Substitutions in a minibinder against a universal stress protein

Target, a universal stress protein from the PVC group of bacteria: MPFPTPNHIVVPVDFSADAFAALDLAIETANAASDITVVHVLPHLSPMEPGVAWKTVDDEKRAQHVREAFEKRLTDAKYEGLNYHVVVGDPGRSIADFAAKKGADLIVVPSHGRSGLQEILLGSVAERVVRLAHCPVLVIRK

Starting binder, 66 residues: SFFERLVEYVYRHKIKTATIYLPYSDIYIRSINRGGDITVISRDKEMEKYYNKVAEKVLKKLRAEQ

This is the structural model for those sequences.
């Protein structure tokens, strides 16, 4: 049966409206918010960035700022119990790899990220997740 | 079932496009003329056909309730 109720849903969030629509869908259809992990992917920093050169910015501090942003933004009661994770890397590969490593049985993604073209139904991140994922991928556009 | 809950959610919330890709499926994009539809894409074409028919049945019931 390809669609049992999932035990672990991964929802990548780039803080776009469509990403939050994907998260809301997951919340409304899952058994519990604790079955959902919200994932944000951070790009690698260039060595030329001043904070990197002075060792005042590192990936763990960047990840912590994102976790705090999630906690500040997702305060509605419906978000209680969500899991949060931050990954540094290429978005599509990182999402698929994280989902596989953690045994996700559904990934819910928007068709576009923040920089995607509105006329295209499947953005490059979503396309790569679909190609690489070990589990079903639901792609939505609100 | 979970799939039927997805179909209902997509319809009631007017999601413009919703496509489920089963693992390692060929990627293709369908144009959506109306919101509220969900599509399943799979290498297993009998499974693809089955779930798309289930989605149509659920949508018929939902539209009749309006």

All structures and binding outcomes here came from computation, and none was measured. In the starting model, the binder's first strand paired with the target's last through backbone hydrogen bonds to target V137, V139 and R141. Binder F2, L6 and Y9, on the first helix, lay across a largely nonpolar patch including target P6, L25, T29 and L106. The loop after the binder's first strand met target H134 to P136, and the second helix reached the target's N-terminus.

The first variant combined K16R and T19I in the pairing strand. Binder K16 had made a backbone hydrogen bond with target R141 and touched K142, while binder T19 had paired with target V139. Together the substitutions were predicted to strengthen binding, and the variant became the running best. Both backbone pairings survived. R16 also lay against target R141, despite their like charges, and hydrogen-bonded to the backbone of K142. These contacts may explain the gain, but this comparison could not separate the two substitutions.

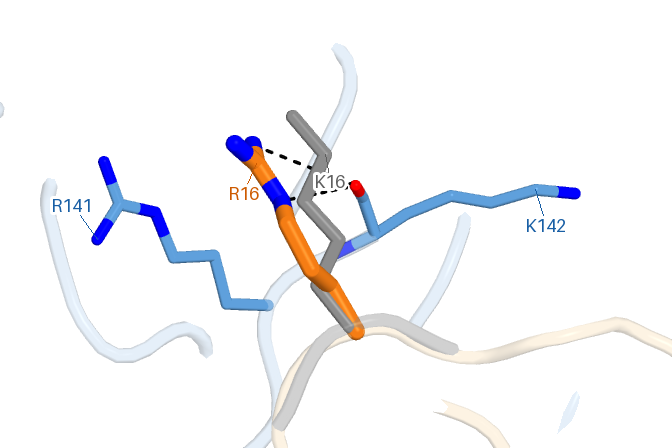
K16R beside target R141 and K142, with the old side chain in gray, the new one in orange and target residues in blue. These views use one predicted model apiece and draw its polar contacts as dashes; the text goes by what most predictions agree on, which may be fewer bonds.

R30K changed a residue in the binder's second strand that had no lasting contact with the target. Of the two, the running best and the R30K variant, neither was the better predicted binder, so R30 stayed. Lysine found no steady partner either, and probably changed little because it kept the positive charge.

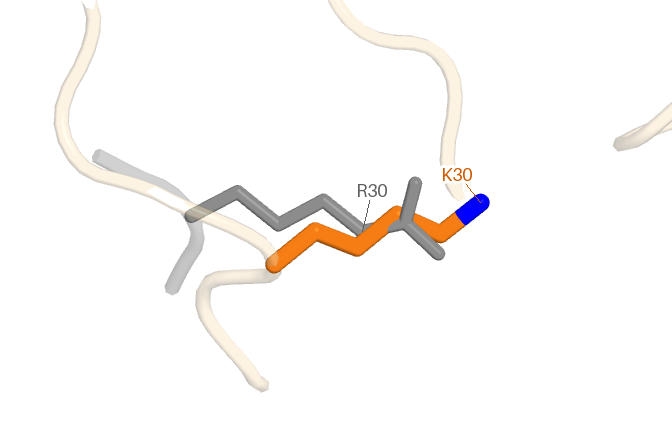
R30K, with no target residue near enough to be drawn.

I20L altered a residue in the pairing strand that rested on target L138. With leucine swapped in, the binder was predicted to bind much like the running best, and I20 was retained. L20 touched target F3 as well as L138, while binder Y51 lost target P2. The position seemed to accept either of these equally sized nonpolar side chains.

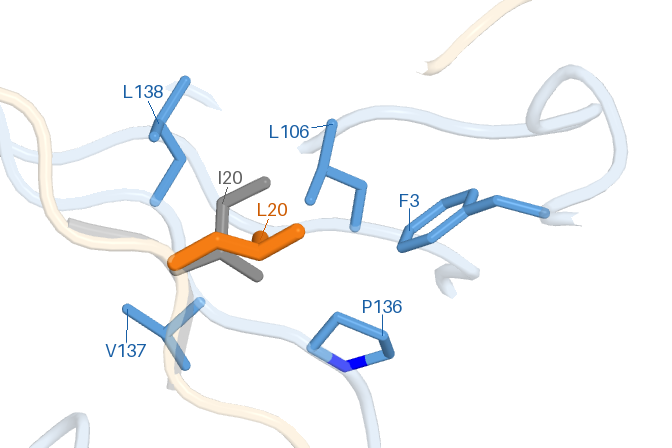
I20L among target F3, L106, P136, V137 and L138.

Y21T replaced a strand tyrosine that covered target V130 and V139 and paired with the backbone of V137. The prediction was weaker binding, and the substitution was dropped. Threonine kept the pairing and target V130 but missed V139, and binder I27 lost target E127 and V130. A short side chain probably could not cover both valines as the ring had.

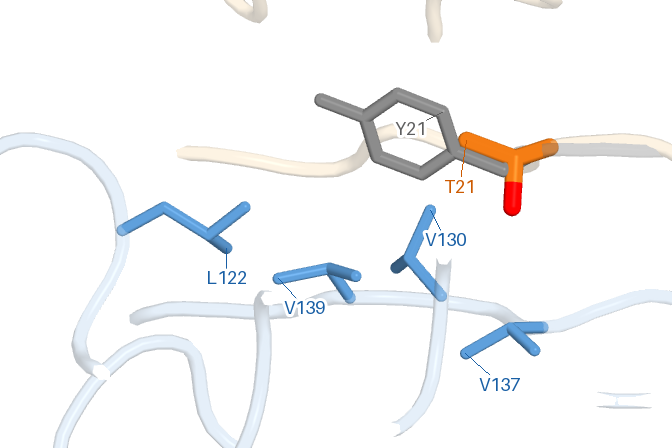
Y21T with target L122, V130, V137 and V139.

I15Y lay in the loop before the pairing strand, where isoleucine only grazed target I140, R141 and K142. Between the running best and this variant, the better predicted binder was the variant, so Y15 was carried forward with R16 and I19. Tyrosine settled against those same target residues, and binder H13 gained a backbone hydrogen bond to target K142, amid other contact shifts. The larger ring likely filled space that isoleucine had left open.

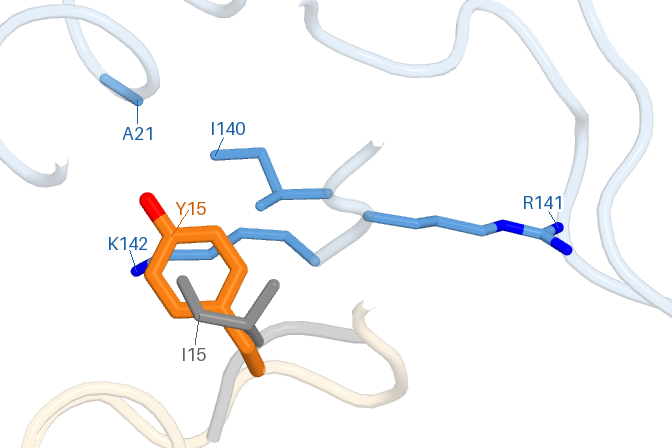
I15Y with target A21, I140, R141 and K142.

Y21N and Y24T came together. Binder Y21 had covered target V130 and V139, and binder Y24, in the following loop, had leaned on target H134. With both swapped in, the binder ended up far weaker in the prediction, and neither was kept. N21 held the backbone pairing and target V130 but lost V139, while T24 had no stable contact. Removing two rings plausibly uncovered too much surface, though the share of each was unknown.

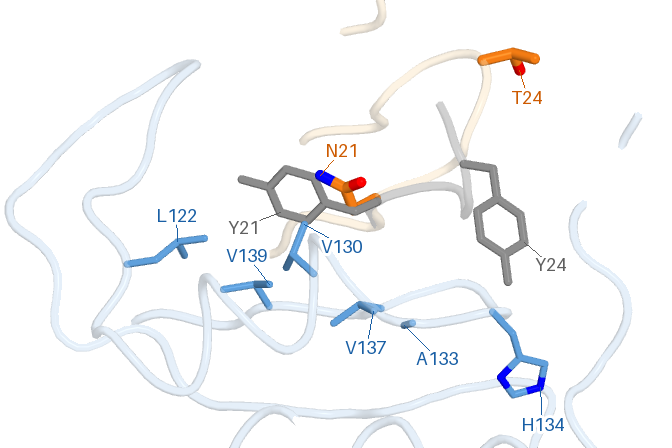
Y21N and Y24T with target L122, V130, A133, H134, V137 and V139.

Y21R put a long, charged side chain in place of the ring over target V130 and V139. It was predicted to weaken binding, and Y21 stayed. Arginine kept the backbone pairing and touched target V130 and V137, but not V139, and binder P23 came away from target H134, C135 and P136. Threonine, asparagine and arginine had all lost V139, suggesting that tyrosine's broad face mattered here beyond the backbone bond.

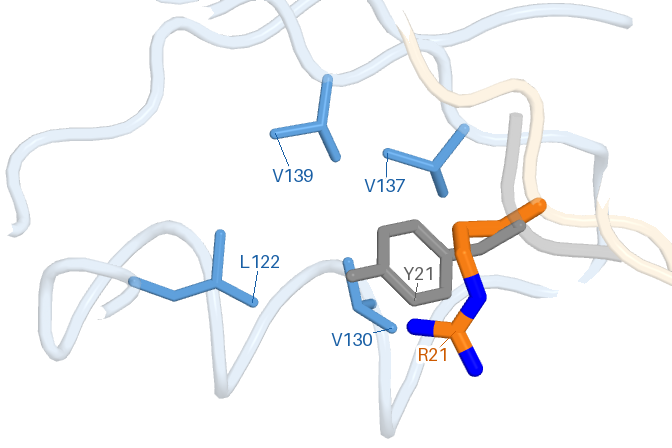
Y21R with target L122, V130, V137 and V139.

M47R changed a residue on the binder's second helix that by then touched target M1. Of the two designs, the running best was the better predicted binder and was retained. Arginine made no persistent contact, although binder L22 picked up target P136. Losing a nonpolar contact between the methionines may have been the cost.

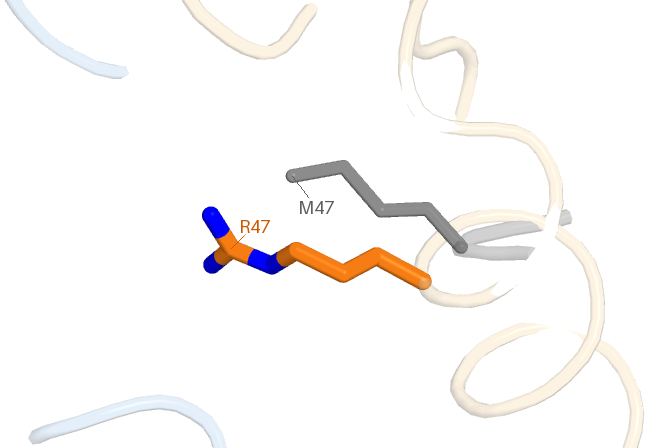
M47R, with the old binder laid onto the new pose and no target residue near enough to be drawn.

L6F and Y50V changed both helices. Binder L6 had sat against target L25 and L138, while binder Y50 only brushed target M1 and P2. Swapping in the pair left a far weaker predicted binder, which was set aside. F6 kept target L138 but lost L25, and V50 made no steady contact. Binder Y15 shifted from target R141 toward A21 and L25, and binder H13 and Y24 lost their contacts. Phenylalanine may have been too bulky, but its effect could not be separated from that of Y50V.

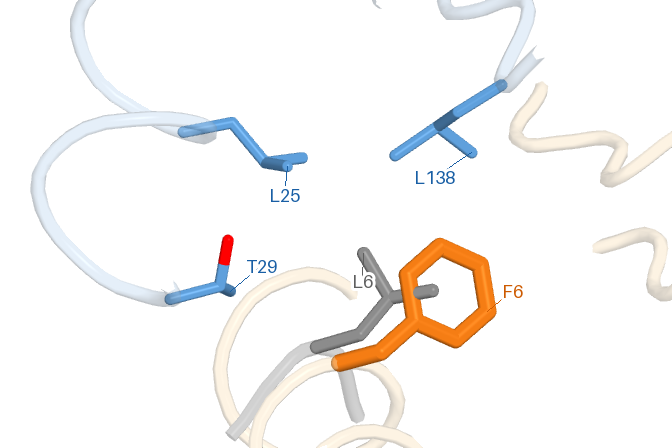
L6F with target L25, T29 and L138.

I19H replaced a strand residue that touched target I120 and paired with the backbone of V139. The computed effect was weaker binding, so histidine was not kept. The pairing remained and the contact with target I120 disappeared. That loss might have mattered, or the rigid, polar ring might have fitted poorly beside the paired strands.

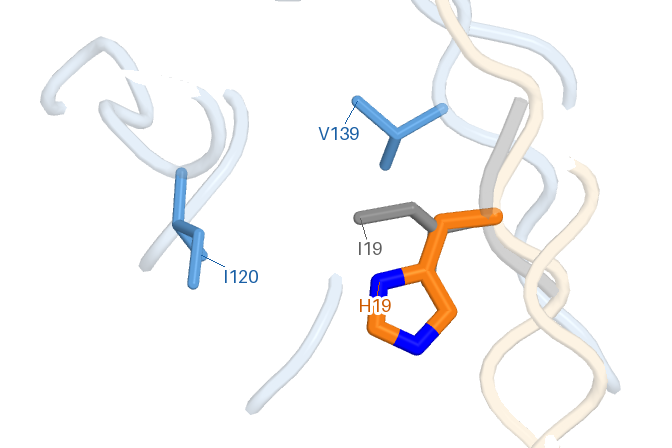
I19H with target I120 and V139.

H13Q sat at the end of the binder's first helix, where H13 made a backbone hydrogen bond to target K142. Between this variant and the running best, predicted binding favored the running best, and H13 stayed. Glutamine only skimmed target K142, and binder Y24 lost target H134, while binder Y15 gained target A21 and L25. Histidine may have helped position the helix end against the target's C-terminus.

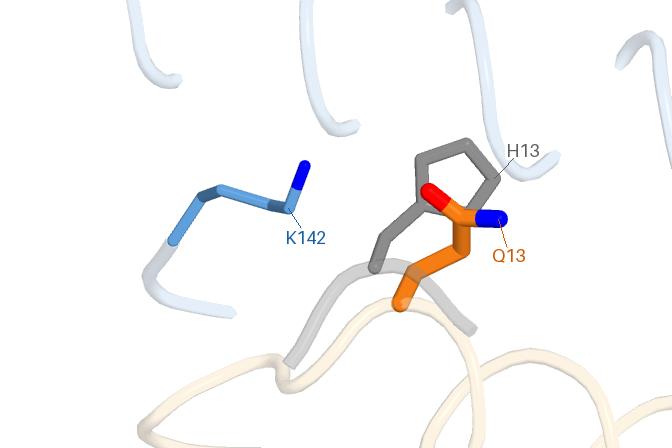
H13Q beside target K142.

R30E reversed the charge of a second-strand residue that, in the current running best, lay against target E119. With glutamate swapped in, the binder came out weaker in the model, and R30 was kept. E30 had no steady contact, and contacts around the first helix rearranged. Repulsion from target E119 was a plausible cause, consistent with the earlier tolerance of lysine.

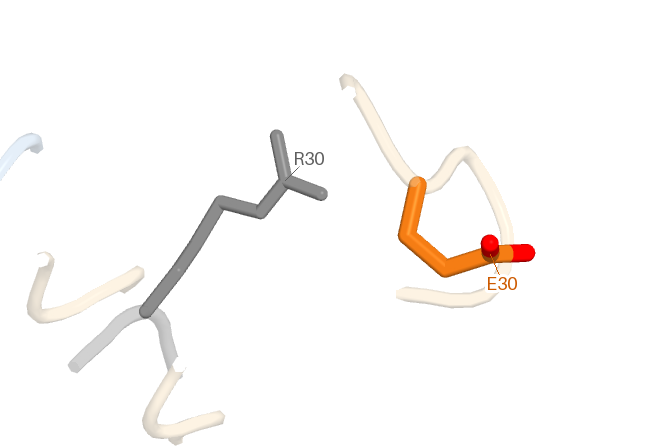
R30E, with the old binder laid onto the new pose and no target residue near enough to be drawn.

I19T restored the starting residue where isoleucine touched target I120 and paired with V139. It was predicted to strengthen binding, and the variant became the running best. Threonine kept the pairing but lost target I120, while binder Y50 gained target P2. The contacts did not readily explain the gain, and losing I120 now looked a poor explanation for the histidine result. Perhaps a small, polar, beta-branched residue simply suited this strand position. The reversal also pointed to K16R as the helpful half of the first variant, although it was never tested alone.

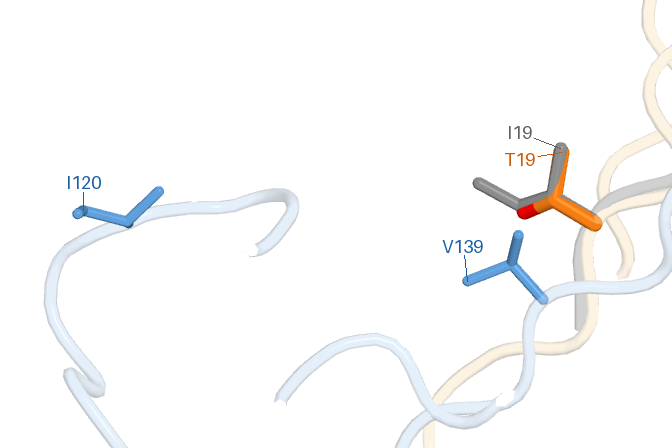
I19T with target I120 and V139.

Y9N shortened a first-helix residue that rested on target L25 and E28. Of the variant and the running best, neither was predicted to bind better, so Y9 remained. Asparagine lost target L25 but still touched E28, and it hydrogen-bonded to the E28 backbone and to T29. Binder R5 gained a hydrogen bond to target N31, and binder Y15 reached target A21 and L25. The new contacts apparently offset the missing ring.

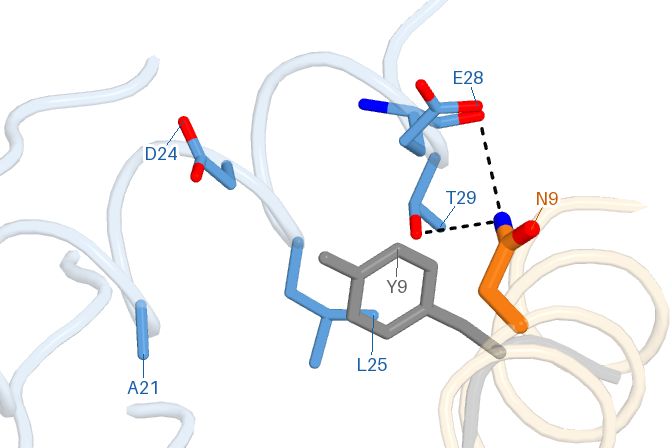
Y9N with target A21, D24, L25, E28 and T29.

P23F replaced the loop proline nestled against target H134, C135 and P136. Swapping in phenylalanine gave a far weaker predicted binder, and it was discarded. Despite its size, F23 found no stable contact, and binder Y51 lost target F3. Proline's compact ring and restricted backbone probably shaped the loop to match the target.

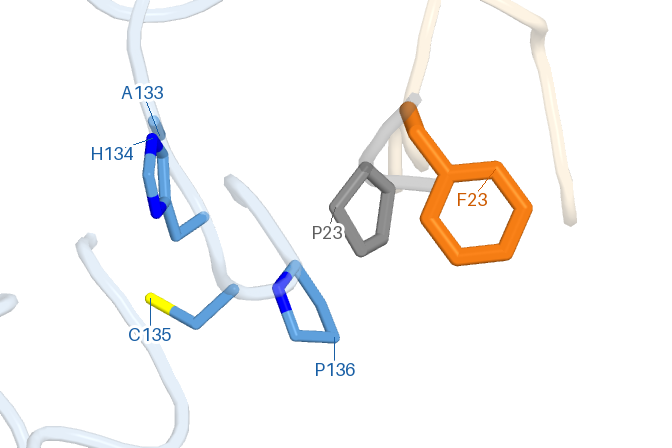
P23F with target A133, H134, C135 and P136.

F2I changed the start of the first helix, where binder F2 sat among target F3, P6, T29 and L106. Binding was predicted to weaken, and F2 was retained. Isoleucine kept those contacts except L106, and binder Y51 lost its hydrogen bond to the backbone of target F3. The smaller side chain likely could not reach as deeply into the pocket.

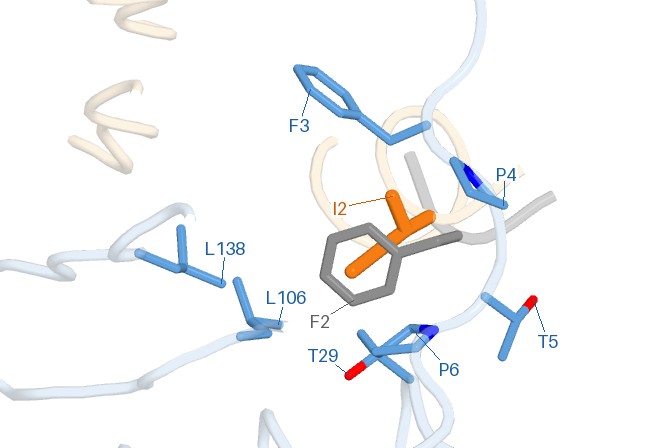
F2I with target F3, P4, T5, P6, T29, L106 and L138.

F2P replaced the same ring between target F3, P6, T29 and L106. Of the two designs, the running best was by far the better predicted binder, and it stood. The proline touched only target F3 and T5, and binder R5 lost both its packing and its hydrogen bond at target T29. Proline presumably left more of the pocket empty than isoleucine had, in keeping with the larger penalty.

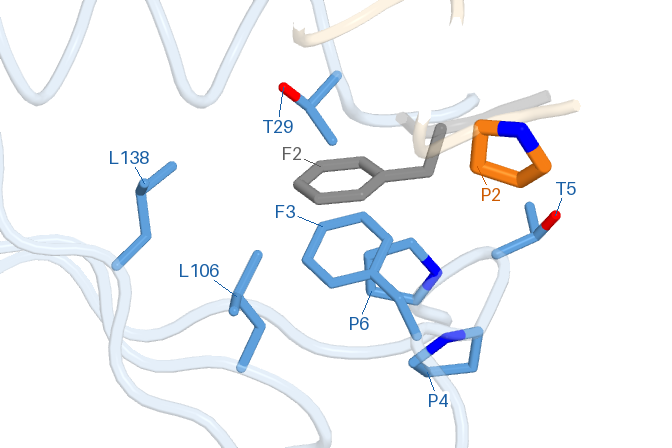
F2P with target F3, P4, T5, P6, T29, L106 and L138.

P23R put a flexible, charged residue where proline met target H134, C135 and P136. With arginine swapped in, the binder ended up weaker in the prediction, so P23 stayed. R23 made only glancing contact with target A133 and H134, and binder Y51 again lost target F3. As with phenylalanine, a larger side chain seemed unable to reproduce proline's close fit.

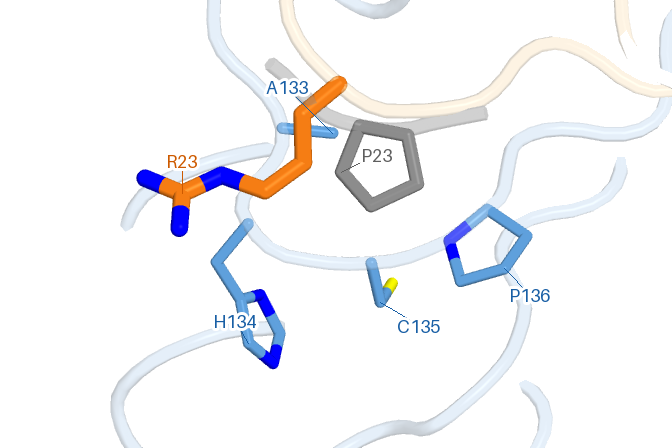
P23R with target A133, H134, C135 and P136.

The best design overall differed from the start by I15Y and K16R, with position 19 back at threonine. It was predicted to bind far better than the starting binder, and its interface was modelled with confidence.

Final binder: SFFERLVEYVYRHKYRTATIYLPYSDIYIRSINRGGDITVISRDKEMEKYYNKVAEKVLKKLRAEQ

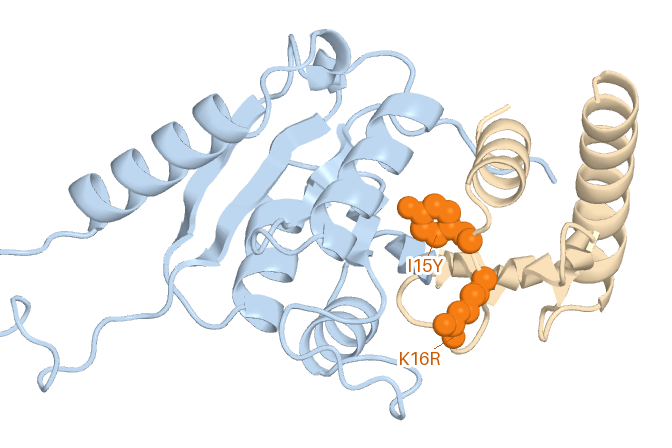
The whole final complex, with the target in pale blue, the binder in pale orange and the side chains that differ from the start as orange spheres.

The predictions favored a binder that paired a strand with target V137, V139 and R141 and packed closely at both ends of it. At one end, they preferred tyrosine at binder position 15 against target I140 to K142, probably helped by arginine at binder position 16, with histidine retained at 13. At the other, they preferred the aromatic binder Y21 over target V130 and V139, and the compact binder P23 against target H134 to P136. In between, binder position 19 did best with threonine, and position 20 accepted isoleucine or leucine. Away from the strand, they favored phenylalanine at binder position 2, reaching target L106, along with methionine over arginine at binder position 47 and a positive charge at 30. Binder position 9 could use either ring packing or hydrogen bonds.

The changes to avoid in the binder, by these predictions, were smaller side chains at 2, short polar or charged ones at 21, large replacements for proline at 23, histidine at 19 and a negative charge at 30. Keeping binder L6, Y24 and Y50 looked prudent, though each had been changed only alongside another substitution.